A phenylalanine on a helix rich in lysine and glutamate marked the site studied on this target, a putative pre-16S rRNA nuclease from Gammaproteobacteria. The binder was a nanobody, and both chains are numbered sequentially. All structures and effects were derived by computation, not by experiment.

Target: MGNIMTTILAIDYGQKKIGLAVGQMITQTAQPLDVIFIKGDFWLKINKIFKEWQPAAVVIGEPKLADDTPHPLEKLIESFIFELKKRYNVKIYRENEAFTSFEASQYHTGANYNKPVDAHAAAIILESWMRANHA

Starting nanobody: QVQLVESGGGLVQAGGSLRLSCAASGIISGIDLMGWYRQAPGKERELVAGISSRYGDTYYADSVKGRFTISRDNAKNTVYLQMNSLKPEDTAVYYCAAWTRYDTDSDYWGQGTQVTVSS

Folding the sequences together gives this model.
Amino acid sequence: MGNIMTTILAIDYGQKKIGLAVGQMITQTAQPLDVIFIKGDFWLKINKIFKEWQPAAVVIGEPKLADDTPHPLEKLIESFIFELKKRYNVKIYRENEAFTSFEASQYHTGANYNKPVDAHAAAIILESWMRANHA
Amino acid sequence: QVQLVESGGGLVQAGGSLRLSCAASGIISGIDLMGWYRQAPGKERELVAGISSRYGDTYYADSVKGRFTISRDNAKNTVYLQMNSLKPEDTAVYYCAAWTRYDTDSDYWGQGTQVTVSS
Repeated sequence: MGNIMTTILAIDYGQKKIGLAVGQMITQTAQPLDVIFIKGDFWLKINKIFKEWQPAAVVIGEPKLADDTPHPLEKLIESFIFELKKRYNVKIYRENEAFTSFEASQYHTGANYNKPVDAHAAAIILESWMRANHA
Repeated sequence: QVQLVESGGGLVQAGGSLRLSCAASGIISGIDLMGWYRQAPGKERELVAGISSRYGDTYYADSVKGRFTISRDNAKNTVYLQMNSLKPEDTAVYYCAAWTRYDTDSDYWGQGTQVTVSS
């Protein structure tokens, strides 16, 4: 019985907000969860998510680098990763989001039209990661 | 794929200093972050300090800020933790760790080195 407690949290990190999704390794499905703004009570909201879902790992989307120019978001993501590891002692994976961002833009059809793009992008990131790491 | 070997631990009196070293070998091109964790008996492993492989930025736990300094020597693929003003509370096994970007085993760990700070 390998994967009963394998809840994974995915994060699409942005400059002002993050998109969140959760998934279960046993079903290999992910669902958009929420969008949290990086202000004020940000860490209180993150802590509630960790208490509720108790994820075994976090998957964070990785922006694609062009022409080796430093991207300010990369440093923010790195700092965020250190903070997550400090607070929750949780395993962190990165997933290349360039392809995932294209797939997320296609979720804006039909019944999902009103949901925030960042939460759908996080779900796509998580599904892509689970397909590659289904063990 | 990545091997980490720590050295530099030992017994030291409070107020003293130690320098830990962590040599990395193997397929190291994918390492994003390296750092030091510590674990005291009966406690969870905690992140002490980290250094970005790409950007060189350094990060510290609040309990060690101003006393510990993490650095690296790119030519030797070695990360150092200079520990000054040591306190009995710093007594722990210290582990070097590396976090990689692209695979399911994203963390590699050394065997650990004991640091004991006597009062």

At the start, the nanobody's CDR2 lay along the target helix from E74 to F82, where that phenylalanine sits, and CDR3 reached the neighbouring strand at I92 to R94. Each round was compared with the working design, which changed only when a variant improved on it.

Round 1 introduced R54K and Y59M in CDR2. R54 had formed a salt bridge with target E74, while Y59 hydrogen-bonded to target E78 and packed against E78, S79 and F82. The predicted hold on the target was about the same. K54 only grazed E74, but M59 still covered S79 and F82, suggesting that nonpolar bulk could stand in for the tyrosine.

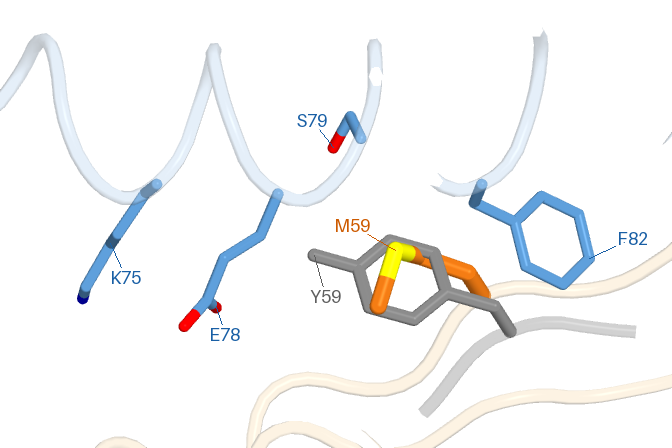
Y59M beside target K75, E78, S79 and F82, with the old side chain gray, the new one orange and the target's residues blue. In every panel, a dashed line is a polar contact in that particular model; the description keeps to bonds found in a majority of the models.

Round 2 made D32N and L33Y in CDR1, where D32 had paired with target R94 and L33 rested against target E78. The modelled complex was strongly destabilized, and no reliable pose emerged. Lost charge pairing or crowding by the tyrosine may have been responsible.

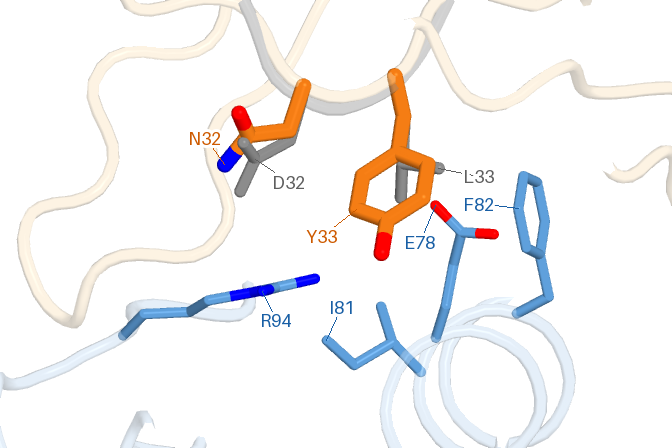
D32N and L33Y overlaid on the earlier pose, near target E78, I81, F82 and R94.

Round 3 tested W99D and Y102S in CDR3. W99 had packed against target I81, K85, I92 and R94 and hydrogen-bonded to the I92 backbone; Y102 had no steady contact. The nanobody was predicted to bind much as before. D99 formed a salt bridge with K85, which may have offset the lost tryptophan packing.

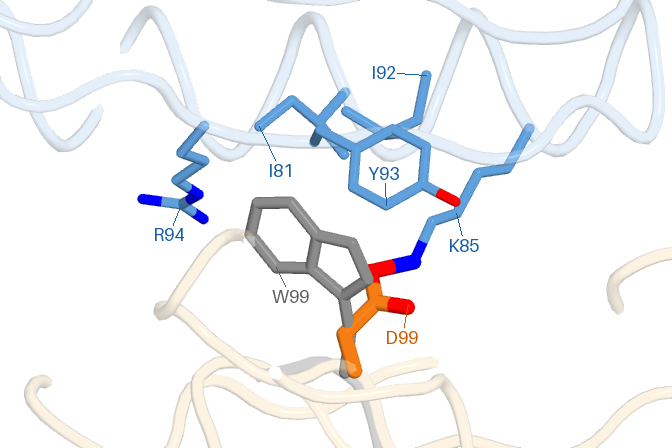
W99D among target I81, K85, I92, Y93 and R94.

Round 4 combined D32S, D57R, Y102G and D103G. D32 had paired with target R94 and D57 with target K75, while Y102 and D103 contributed little contact. The predicted hold was far weaker, and the variant could not be placed with confidence. Removing the acidic partners of both basic residues was a plausible cause, as was glycine loosening CDR3.

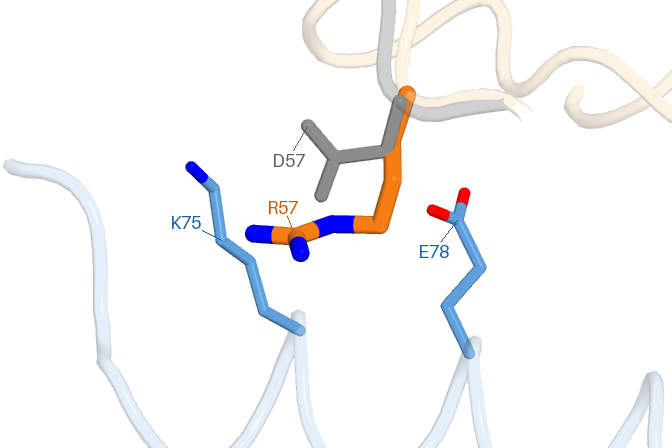
D57R overlaid on the earlier pose, near target K75 and E78.

Round 5 paired L33F with Y59M, replacing residues that both touched target E78. The computed stability of the complex was essentially unchanged. F33 packed against target F82, and M59 again covered S79 and F82, so this patch appeared to accept different hydrophobic side chains.

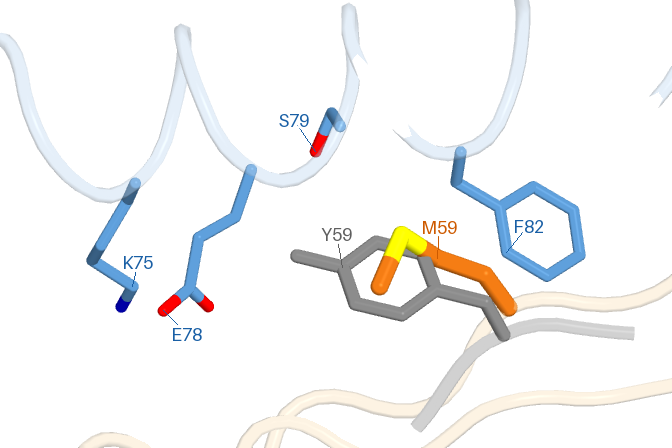
Y59M beside target K75, E78, S79 and F82.

Round 6 made D57E, at the salt bridge to target K75, and S106W, at a CDR3 hydrogen bond to the target I92 backbone. The variant was expected to bind about as readily as the working design. The longer acid kept the bridge and also packed against K75, perhaps compensating for W106, which found no steady contact.

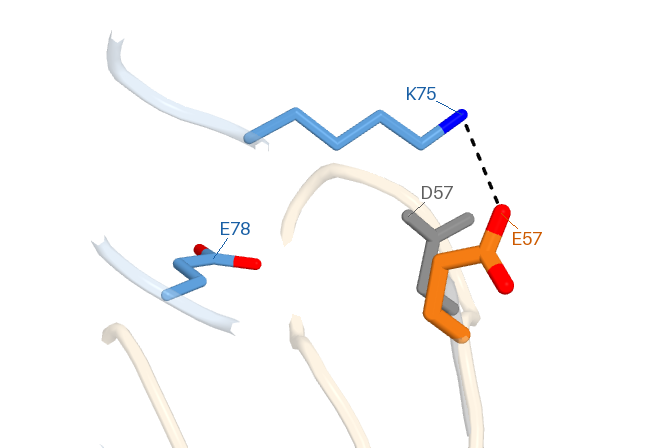
D57E beside target K75 and E78.

Round 7 introduced Y55N and Y59S. Y55 had lain against target E74 and K75, and Y59 against E78, S79 and F82. According to the prediction, the nanobody became far worse at holding the target, with no dependable pose. The small polar replacements probably left too little surface against the helix.

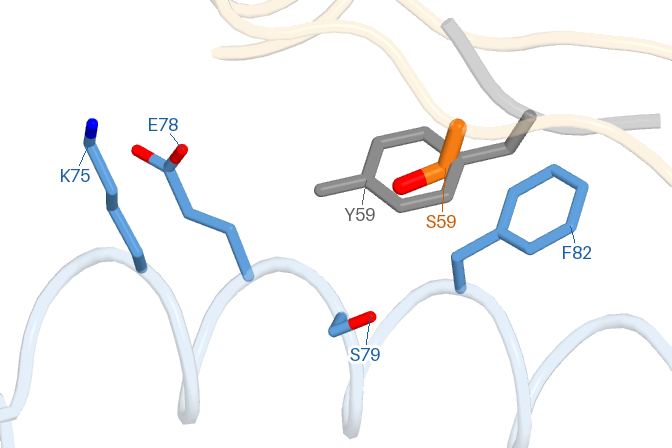
Y59S with target K75, E78, S79 and F82.

Round 8 combined D32G with W99D, replacing the acid paired with target R94 and the tryptophan lying between target K85 and R94. The mutations stabilized the modelled complex, and this became the working design. D99 now bridged both K85 and R94, while G32 only brushed target E78. Binder R101 gained a salt bridge to E78 as Y59 lost its hold there, and binder Y102 packed against target K64. Since D99 had reached only K85 in round 3, removing D32 may have freed R94 for it.

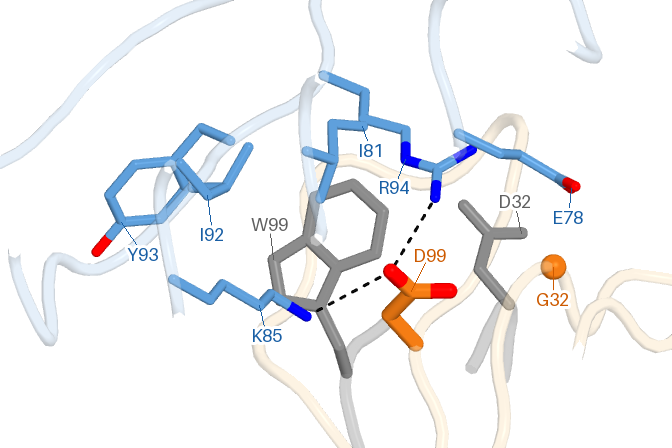
W99D and D32G near target E78, I81, K85, I92 and R94.

Round 9 tested D57R and Y102G, at residues touching target K75 and K64, respectively. The nanobody was predicted to bind less readily. R57 lay against K75 without a salt bridge, G102 lost the K64 packing, and binder R101 let go of target E78. Both the charge reversal and the missing ring could have contributed.

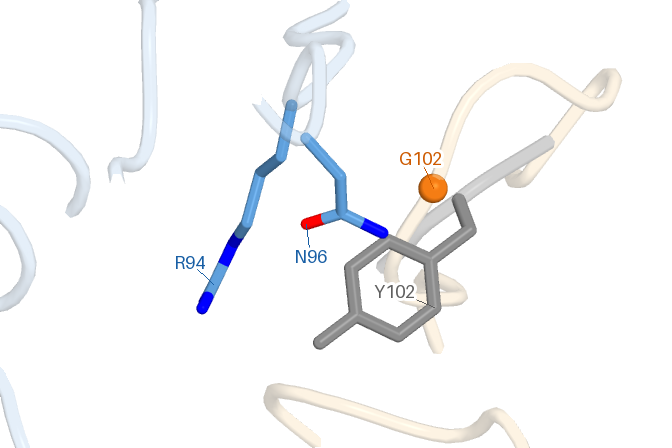
Y102G near target R94 and N96, with the old binder laid onto the new pose.

Round 10 made T58P in CDR2 and T100S, T104K and D105E in CDR3. T100 and T104 had only skimmed the target strand around Y93 and R94, and the others had no steady contact. The predicted hold improved, and all four mutations were carried forward. Binder S106 regained its hydrogen bond to the target I92 backbone, but the new side chains made marginal contact at most and did not explain the gain.

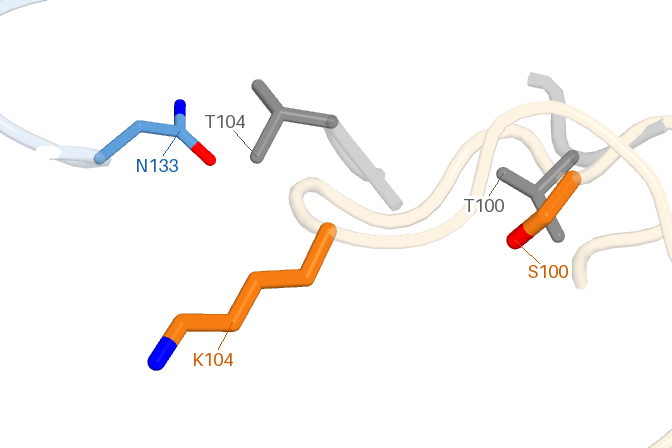
T104K and T100S with target N133, the old binder laid onto the new pose.

Round 11 combined L33F, G50S, D103Q and E105V. L33 had packed against target E78 and I81, G50 and E105 had grazed target F82 and Y93, and D103 had no steady partner. The computed complex was greatly destabilized and lacked a reliable pose. L33F had been tolerated in round 5, so crowding near F82 when serine was also added was one possibility.

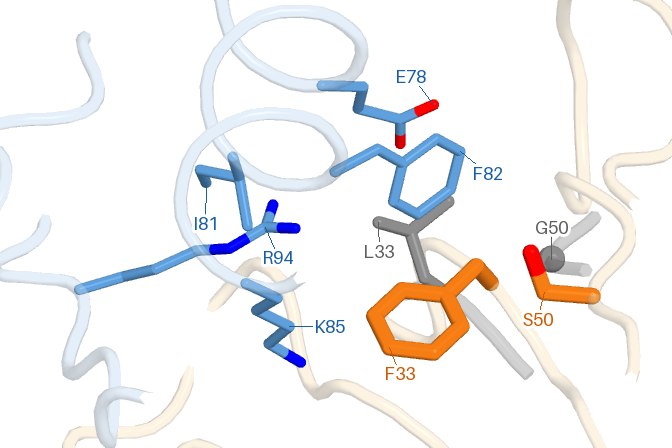
L33F and G50S near target E78, I81, F82, K85 and R94.

Round 12 introduced S52E and D107W. S52 had hydrogen-bonded to target E78, and D107 had paired with target K85. The variant was expected to bind far less readily and could not be positioned confidently. E52 would likely repel E78, and tryptophan could not replace the salt bridge.

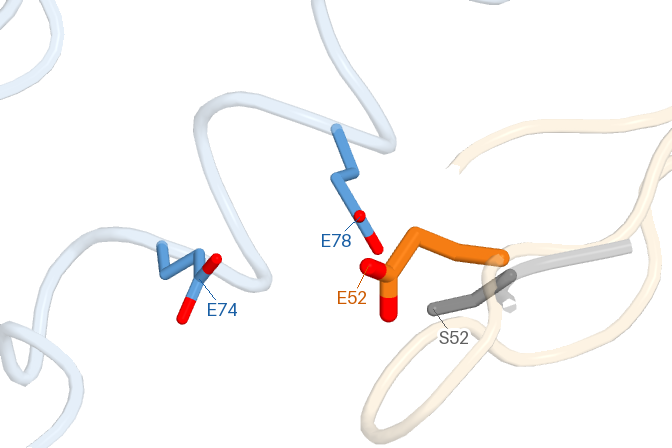
S52E overlaid on the earlier pose, near target E74 and E78.

Round 13 made Y59N and S100G, where Y59 had covered target S79 and F82 and S100 had brushed target R94. The predicted hold was much poorer. N59 touched only F82, G100 had no steady contact, and binder S52 lost its hydrogen bond to target E78. Asparagine may have been too short and polar to support CDR2 on the helix.

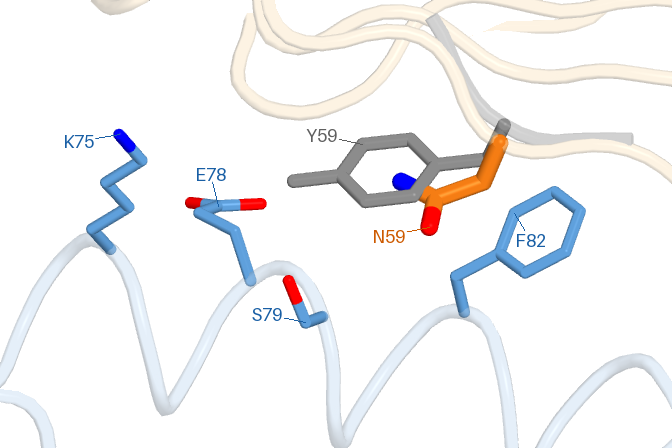
Y59N beside target K75, E78, S79 and F82.

Round 14 paired Y59F, at the contact with target S79 and F82, with D107L, at the salt bridge to target K85. The modelled complex was sharply destabilized, leaving no trustworthy pose. Because methionine had earlier served at position 59 without a hydroxyl, loss of the acid seemed the likelier cause.

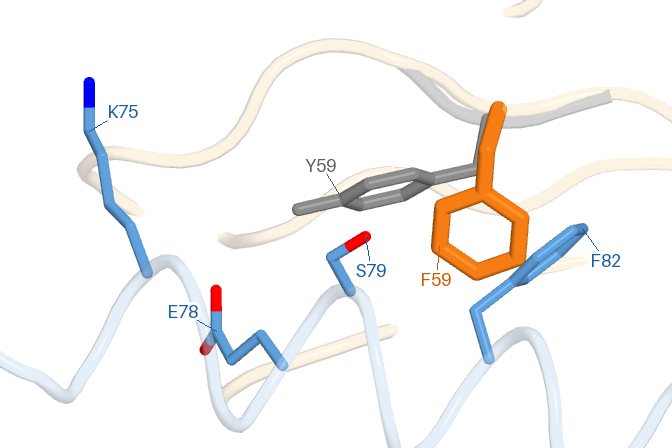
Y59F overlaid on the earlier pose, near target K75, E78, S79 and F82.

Round 15 tested Y55W with D107L. Y55 had hydrogen-bonded to target E74 and packed against E74 and K75, while D107 paired with target K85. Predicted binding fell steeply, again without a dependable pose. The recurrence pointed to D107L, although tryptophan may also have fitted poorly.

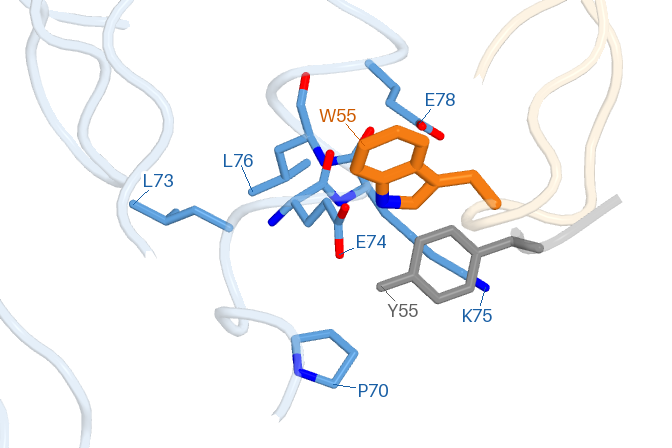
Y55W overlaid on the earlier pose, near target P70, E74, K75 and E78.

Round 16 combined L33F, D99E, S106I and D107S. L33 had touched target E78 and I81, D99 had bridged target K85 and R94, S106 had lain along target K91 to Y93, and D107 had paired with K85. The nanobody was predicted to hold the target far less well, and its placement was uncertain. This fitted a need for the acid at 107, though the mutations could not be separated.

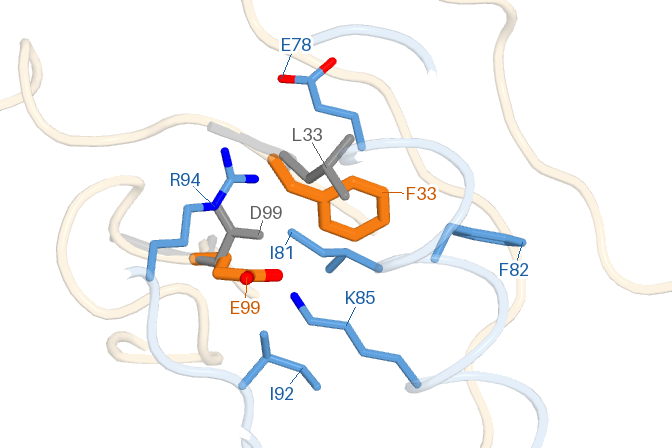
D99E and L33F overlaid on the earlier pose, near target E78, I81, F82, K85 and R94.

Round 17 introduced S100R and D103S in CDR3, where S100 had grazed target R94 and D103 had no steady contact. The modelled complex was stabilized, and both mutations were kept. R100 still made little contact, but S103 formed a backbone-to-backbone hydrogen bond with R94. Binder Y102 engaged target E62 and binder K104 paired with target E95, while R101 lost its bridge to E78 and S106 its bond to I92. Removing an acid may have let the loop settle nearer E62 and E95.

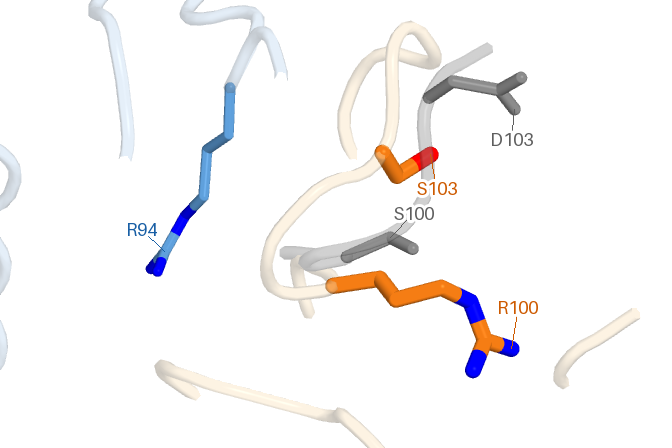
D103S and S100R near target R94, with the old binder laid onto the new pose.

The round 17 variant was the best overall. It carried D32G, T58P, W99D, T100R, D103S, T104K and D105E and was predicted to bind far better than the start, with moderate confidence in the interface.

Final nanobody: QVQLVESGGGLVQAGGSLRLSCAASGIISGIGLMGWYRQAPGKERELVAGISSRYGDPYYADSVKGRFTISRDNAKNTVYLQMNSLKPEDTAVYYCAADRRYSKESDYWGQGTQVTVSS

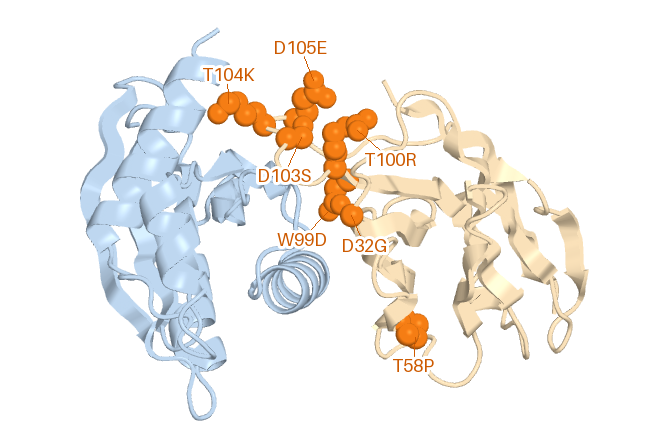
The final complex, with the target pale blue, the binder pale orange and side chains that differ from the start as orange spheres.

The predictions favored a binder that covered the area around target F82 with sizeable nonpolar or aromatic side chains, here L33, Y59 and framework L47, and matched the surrounding charges. Acids at binder 99 and 107 served target K85, with D99 also reaching R94, while acids at 57 and 62 met target K75 and K86. Target E74 was met by binder R54, R101 and Y55, and target E78 by the small hydrogen-bond donor S52. CDR3 was favored lying close along the strands, with Y102 against target E62 and K64, the S103 backbone on R94, and K104 beside E95.

The predictions disfavored variants with no acid at binder 107, arginine at 57, glutamate at 52, small polar residues at 59, or a replacement for Y55. Each of these changes came with other mutations, so its individual cost remained an inference.